Side chain substitutions in a minibinder against the DNA polymerase III chi subunit

The starting design was a 71-residue minibinder that laid two helices against the DNA polymerase III chi subunit from Oceanospirillaceae. Every structure and binding effect described here was predicted by computation rather than measured.

Target sequence: MSRADYYILADADPDSRELFLCRLCEKILGLGLNIYIHMPSESDAERLDQRLWAFRPDAFVPHVILGDKPSAPIEIGHGEQRPEHREVFINLALSLPEDAFEFQRIVEIVVQDADVLEATRQNYQRCRDRGVELHRTDMR

Starting design: SMSPGEIEAEIARLKAEQAPLKEKLLQPALALVFDKTLGPEQRAETKRQYGEIHAEYVKLVDELEEVEAMR

Folding the sequences together gives this model.
């Protein structure tokens, strides 16, 4: 059984989403959980991998591209490859992959972009239909 | 101004410089998050080492973003 956390941000832009992602990763690591971040493409995954180190000098977010060695508690990927763990799945693609429901926690970060909002409604309904425990945090 | 070929060559050069710095960031970041055996002095030294590598890394990220904007 999964739980899904929906964080609803006031902003529409990708930079606000990534800044929130960085802070959220720090919090989740503090709980002792491993994180898989799912991106829409290889180029998006590479861009996040680069930027996630750069957000704040006092943010310690040890991460690698999924499949790189040595591994890290935060792994960034795309497509169909997945980590060995099934702890936290953070979705930054539009559609939530079906195998995300194998993870203990699903996280979506919702910005006020029309495509993201539409995809979020569909993903949220899929979680509801599966009986996933849904949590919303409205930060608007 | 830079040609398209010069832009792509500069991007490749900056990524090549960035890669070893990313590798060097990982171990101190892991220690700062997970190593409960670090005393205050060891933690401060690890933060200092991380900060030096991080500052160099951020300069390369900024340069890379500037060159990528020329595409």
């Amino acid at each position: 059984m999964s739980r899904a956390d929906y964080y609803i941000l006031a902003d529409a832009d990708p930079d606000s989403r990534e800044l929130f992602l960085c802070r959220l990763c720090e919090k989740i690591l503090g709980l002792g959980l491993n994180i898989y971040i799912h991106m829409p493409s290889e180029s998006d995954a590479e861009r996040l991998d680069q930027r996630l180190w750069a957000f704040r000098p006092d943010a310690f977010v040890p991460h690698v591209i999924l499949g790189d060695k040595p591994s890290a508690p935060i792994e960034i990927g795309h497509g169909e490859q997945r980590p060995e763990h099934r702890e936290v799945f953070i979705n930054l693609a539009l559609s939530l992959p079906e195998d995300a429901f194998e993870f203990q926690r699903i996280v979506e970060i919702v910005v006020q972009d029309a495509d993201v909002l539409e995809a979020t409604r569909q993903n949220y309904q899929r979680c509801r239909d599966r009986g996933v425990e849904l949590h919303r945090t409205d930060m608007r | 101004s830079m040609s398209p070929g010069e832009i792509e060559a500069e991007i490749a050069r900056l990524k090549a410089e960035q890669a070893p710095l990313k590798e060097k960031l990982l171990q101190p970041a892991l220690a700062l998050v997970f190593d409960k055996t670090l005393g205050p002095e060891q933690r401060a030294e690890t933060k200092r080492q991380y900060g030096e590598i991080h500052a160099e890394y951020v300069k390369l990220v900024d340069e890379l973003e500037e060159v990528e904007a020329m595409r």

The binder's first helix covered a largely nonpolar surface. Its Lys22, Leu25, Leu26 and Ala29 gathered around target Trp53, while Leu30, Leu32, Val33 and Phe34 spread across target Phe60, Pro62 and Pro73. From the second helix, Tyr50, His54 and Tyr57 hydrogen-bonded to the target backbone at Ala59, Trp53 and Gln50, respectively. Salt bridges joined binder Lys22 to target Asp49 and binder Glu65 to target Arg51.

Each candidate was built on the best design so far and compared with it. Substitutions were carried forward only where stated.

1. Q18N left the modelled interaction about the same. Binder Gln18, in the first helix, had rested against target Gln50, which the shorter asparagine only grazed. Binder Val61 also lost contact with target Ala54, so neither contact seemed to matter much in this setting.

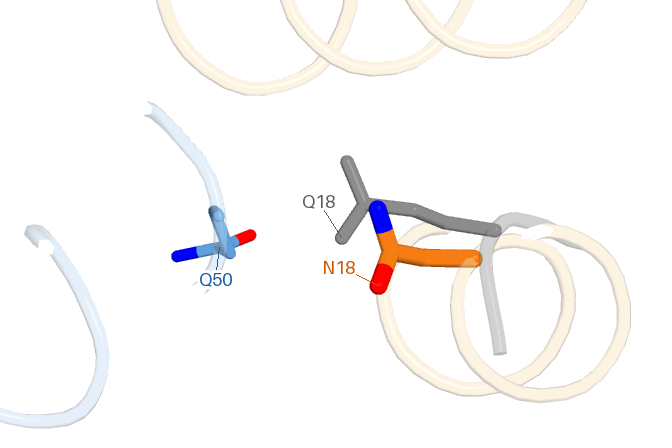
Q18N is shown beside target Gln50, with the old side chain in gray, the new one in orange and the target in blue. In every panel, a dashed line is a polar contact in that particular model; the text goes by what most predictions agree on, which may be fewer bonds.

2. V58Y was expected to hurt binding badly. Valine and tyrosine both sat against target Ala54 from the second helix, but with tyrosine present, binder Lys22 and Leu26 lost their packing on target Trp53. The ring was probably too bulky for this spot and disturbed the fit of the neighboring helix.

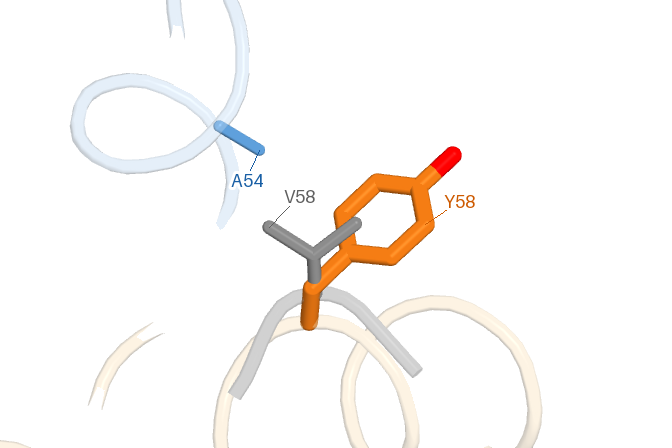
V58Y is shown with target Ala54.

3. L32Y+K47M was far inferior by the score. Binder Leu32 and Lys47, one on each helix, both lay against target Phe60, and so did their replacements. The contacts did not explain the loss, and neither substitution was tried alone.

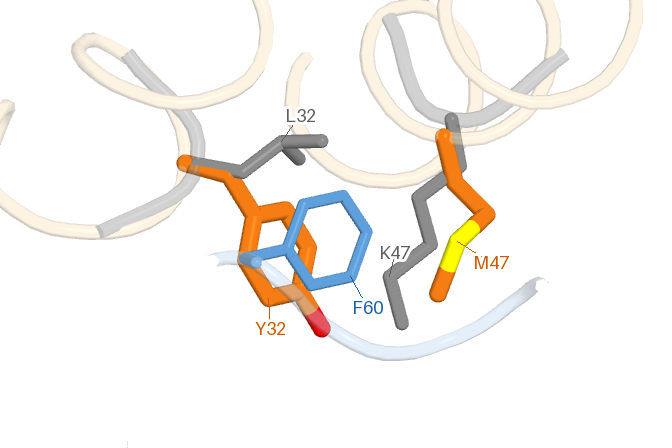
L32Y+K47M is shown with target Phe60.

4. With K22Y+A29F+Y57N, the modelled interaction got much weaker. The candidate could not be placed reliably on the target, leaving only the old contacts to reason from. Tyrosine could not keep the salt bridge to target Asp49, phenylalanine may have crowded the space alanine occupied against target Trp53 and Pro62, and asparagine was probably too short to reach the backbone of target Gln50.

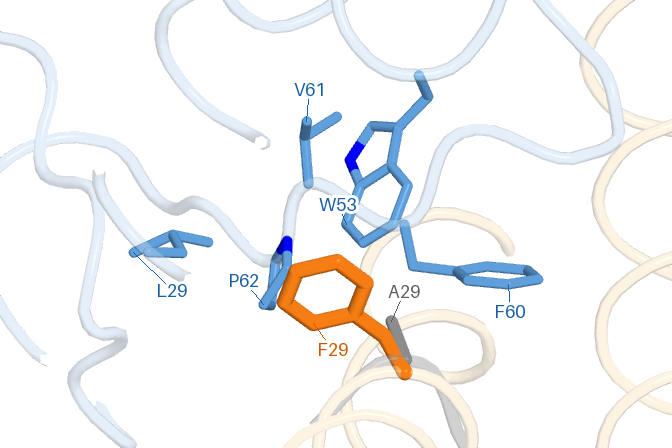
A29F, with the variant laid onto the earlier pose, is shown among target Leu29, Trp53, Phe60, Val61 and Pro62.

5. Q18I+E65N made little difference by the score. Binder Ile18 had no stable contact, and Asn65 only brushed target Gln50, giving up the salt bridge to target Arg51. Binder Tyr57 reached target Ala54 as Val61 left it, and binder Tyr50 lost its backbone hydrogen bond. The salt bridge appeared dispensable here, although the changes could have offset one another.

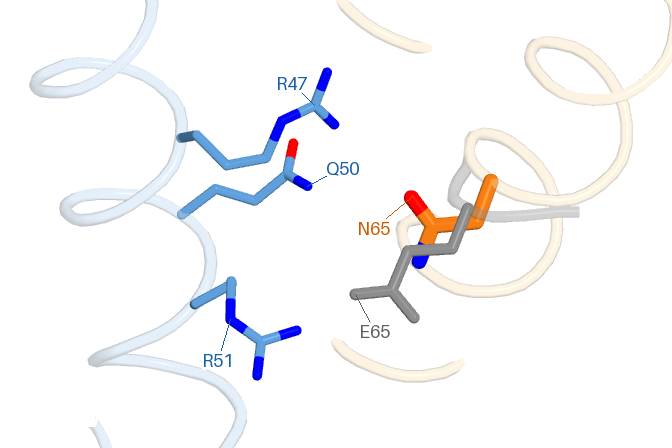
E65N is shown near target Arg47, Gln50 and Arg51.

6. L26G+F34H+E65F greatly weakened the modelled interaction, and no dependable binding pose emerged. Glycine removed a side chain that had covered target Trp53 and Pro62, making it a plausible culprit. However, the candidate also altered the ring against target Pro73 and removed the charge facing target Arg51, so the blame could not be assigned.

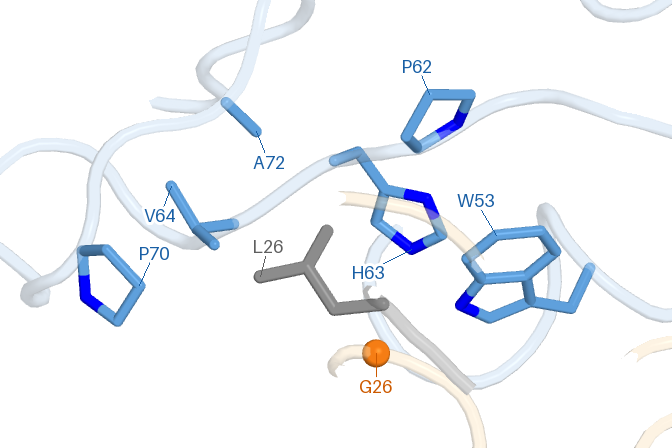
L26G is shown with target Trp53, Pro62, Val64 and Pro70.

7. L25F+V58E came out far inferior by the score, with its placement on the target uncertain. Binder Leu25 had touched target Trp53, and Val58 had touched target Ala54. A larger ring might have crowded the tryptophan, while glutamate would have brought a charge against a methyl group that could not compensate for lost water.

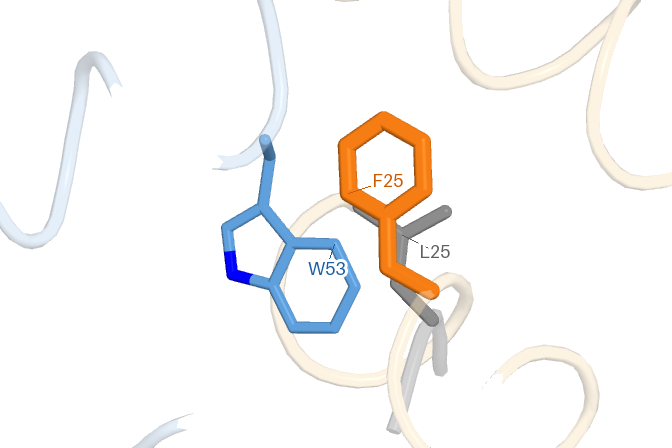
L25F is shown beside target Trp53.

8. K24G was expected to help binding and was carried forward. Neither lysine nor glycine at this first-helix position made a lasting target contact, but binder His54 gained packing against target Ala54. The benefit was presumably indirect, perhaps a small adjustment of the helix. Glycine usually destabilizes helices, so this would be a poor result to generalize.

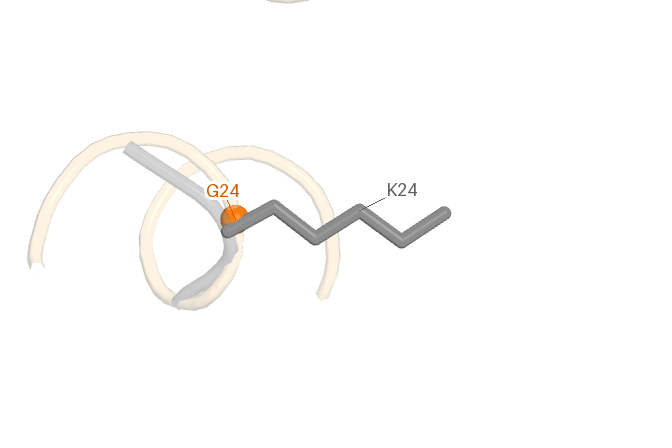
K24G is shown with no target residue close enough to draw.

9. Q18R+L30R+K47F made the modelled interaction much weaker and gave no trustworthy pose. Binder Leu30 had lain on target Pro62 and Pro73, where a long, charged arginine may have fitted poorly. The contacts of binder Gln18 with target Gln50 and binder Lys47 with target Phe60 were also at stake, so any of the substitutions could have contributed.

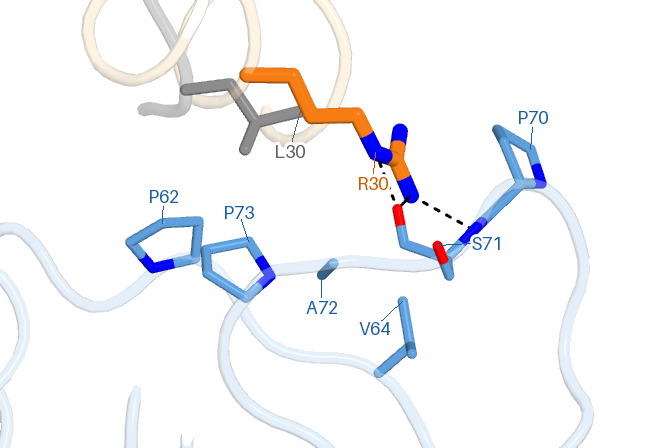
L30R is shown near target Pro62, Pro70, Ala72 and Pro73.

10. S3T+F34V was superior by the score, and both substitutions joined K24G in the best design so far. Binder position 3, in a loop, had no persistent contact before or after. Val34 gave up the contact phenylalanine had made with target Pro73, while binder Leu26 gained target Val64 and Leu30 gained target Ala72. Removing the ring may have let the first helix settle against the target, though F34V was not tested alone.

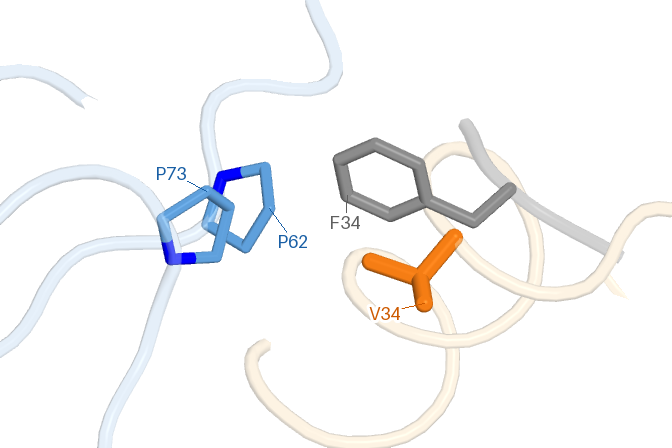
F34V is shown with target Pro62 and Pro73.

11. K15Y+L26D+Y57Q was expected to hurt binding severely, and the complex could not be modelled with confidence. Binder Leu26 had been nestled among target Trp53, Pro62, Val64 and Pro70, a nonpolar setting likely to disfavor aspartate. Y57Q also removed a ring that lay on target Trp53, along with the hydroxyl available to the backbone of target Gln50. Binder Lys15 had no regular contact to lose.

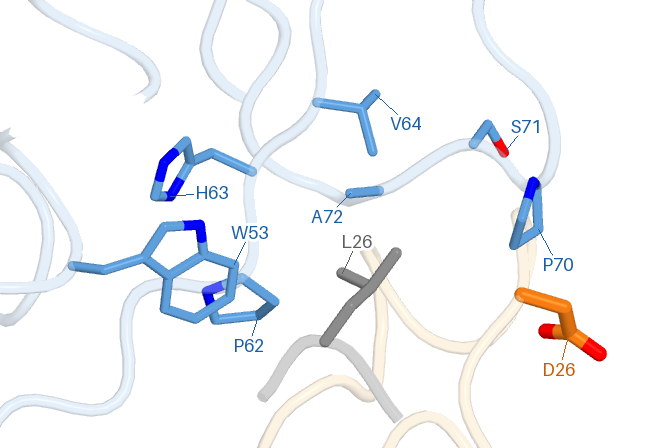
L26D, with the variant laid onto the earlier pose, is shown among target Trp53, Pro62, Val64 and Pro70.

12. The modelled interaction got weaker with L26V+L64T. Binder Val26 kept target Trp53 and Pro70 and picked up Ala72, but lost Pro62 and Val64. Binder Thr64 dropped a faint contact with target Gln50. Other packing was reshuffled, with binder Val33 leaving target Pro62 and Val34 meeting target Leu29, for example. Valine may have been too short to fill the site, and both new residues were beta-branched, which helices tend to disfavor.

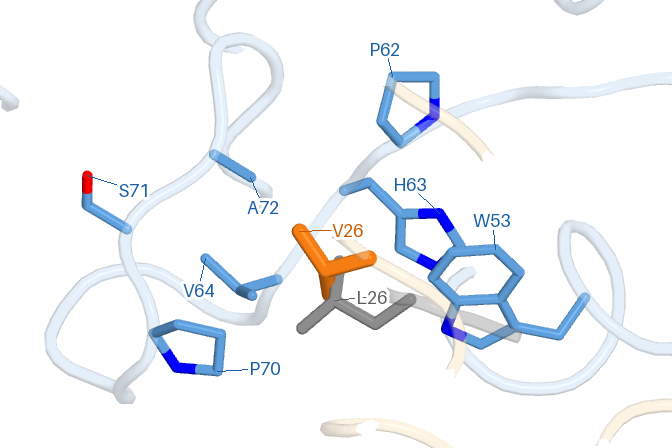
L26V is shown with target Trp53, Pro62, Val64, Pro70 and Ala72.

13. H54K+Y57H was much inferior by the score. Binder Lys54 hydrogen-bonded to the target backbone at Arg56, Pro57 and Ala59 as well as Trp53, though it no longer lay against target Ala54. Binder His57 retained tyrosine's contacts with target Gln50 and Trp53. The contacts offered no clear reason for so large a loss; the cost of partly burying lysine's charge was one possibility.

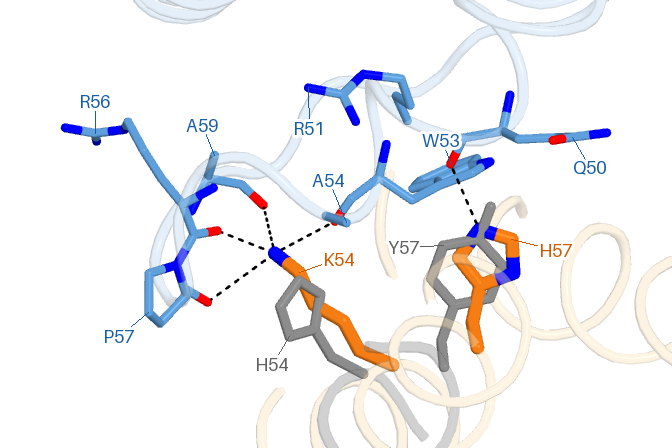
H54K+Y57H is shown with target Gln50, Trp53, Ala54, Arg56, Pro57 and Ala59.

14. With L30S+G51A+L64F, the modelled interaction got stronger, and all three substitutions were kept. Binder Ser30 only skimmed target Pro62 and Pro73, where leucine had packed, while Phe64 turned a marginal touch on target Gln50 into full contact. Binder Ala51 made no consistent target contact, but may have steadied the second helix. This candidate alone could not separate their contributions.

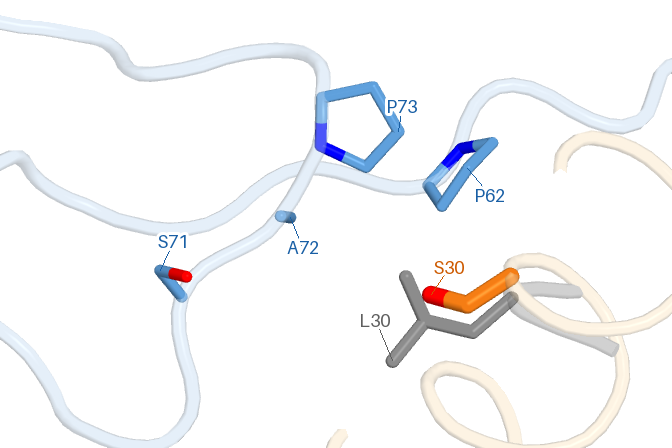
L30S is shown with target Pro62, Ser71, Ala72 and Pro73.

15. S30L was expected to hurt binding greatly. The restored leucine lay against target Trp53 and Pro62, and the binder shifted. Its Gln27, Ala31 and Val34 gained contacts, but Leu25 left target Trp53 and Gln18 lost both packing and a hydrogen bond with target Gln50. This single reversal showed that serine was preferred with Ala51 and Phe64 present, probably because the larger residue pushed the binder into a poorer position.

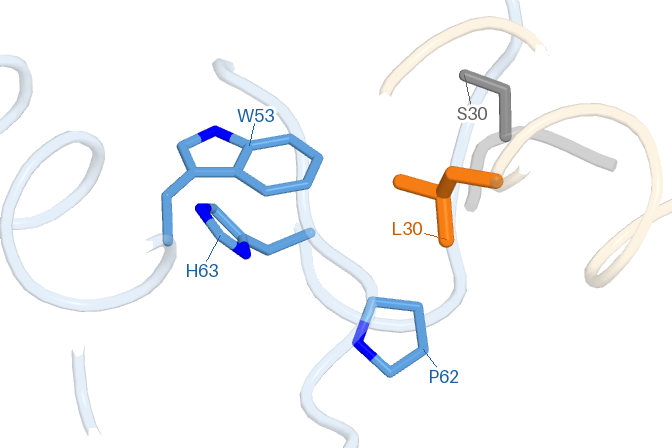
S30L, with the old binder laid onto the new pose, is shown near target Trp53, Pro62 and His63.

16. Y50F+F64Q+E68Q was inferior by the score. Binder Phe50 stayed on target Trp53 and Phe60 and added Pro57, but lacked the hydroxyl that had bonded to the backbone of target Ala59. Binder Gln64 traded packing on target Gln50 for a hydrogen bond, and Gln18 also stopped packing there. Binder Gln68 lost a slight touch on target Arg47. Either the missing hydroxyl or the reduced cover over target Gln50 could have accounted for the decline.

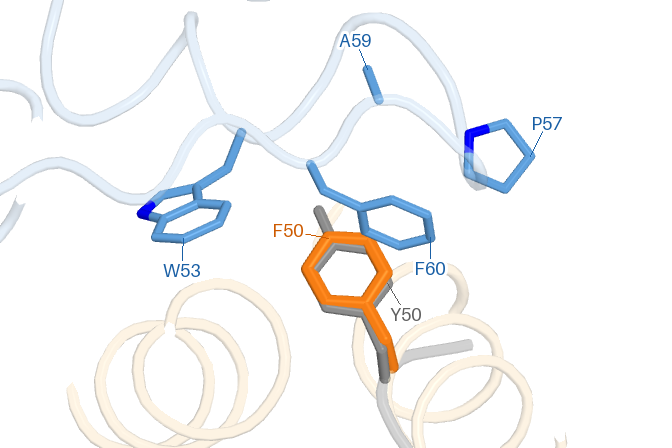
Y50F is shown with target Trp53, Pro57, Ala59 and Phe60.

17. V61M+F64E+E68G left the modelled interaction far weaker. Binder Met61 reached target Gln50 and Trp53, where valine had only grazed Gln50, but Glu64 and Gly68 held no stable contacts. Binder Leu26 came off target Trp53, Gln18 stopped packing on target Gln50, and the salt bridge to target Arg51 broke. Methionine's added reach apparently could not repay these losses, and may have caused some of them.

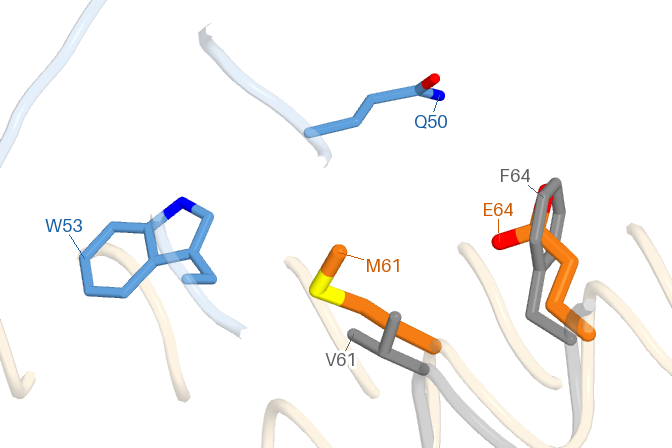
V61M+F64E, with the old binder laid onto the new pose, is shown beside target Gln50 and Trp53.

The best design overall was candidate 14, which carried S3T+K24G+L30S+F34V+G51A+L64F. It was far superior to the start by the score, and its interface was predicted with confidence.

Final design: SMTPGEIEAEIARLKAEQAPLKEGLLQPASALVVDKTLGPEQRAETKRQYAEIHAEYVKLVDEFEEVEAMR

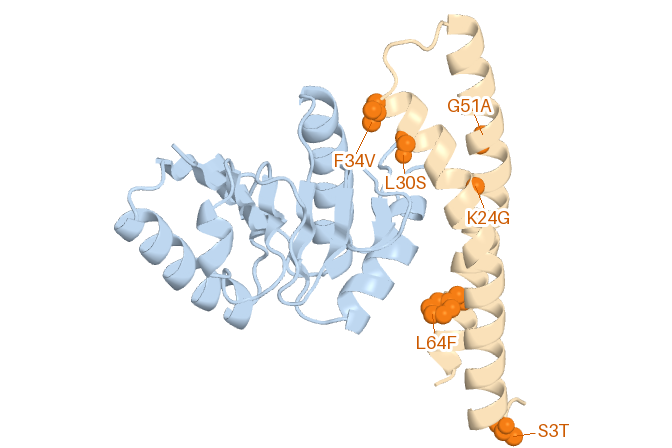
The whole final complex is shown with the target in pale blue, the binder in pale orange and the side chains that differ from the start as orange spheres.

Against this target, the predictions favored close nonpolar cover over Trp53, Phe60 and Pro62. The binder supplied it with Leu25, Leu26, a small Ala29, Leu32 and Val33, helped by the long side chains of Lys22 and Lys47. They also favored keeping binder Tyr50, His54 and Tyr57, whose rings combined packing with hydrogen bonds to the target backbone. Evidence for these positions came from contacts and combined substitutions, so their individual weights remained uncertain.

Around that core, the predictions preferred compact binder residues: serine over leucine at 30, valine over tyrosine at 58 and, less certainly, valine at 34. The best design also set Phe64 against target Gln50 and kept the salt bridges from Lys22 and Glu65, although the latter seemed optional at the start. The changes to avoid, by these predictions, were shortening or charging binder Leu26, bringing charge onto the nonpolar patches, and adding bulk where the helices already sat close, even when it created new contacts.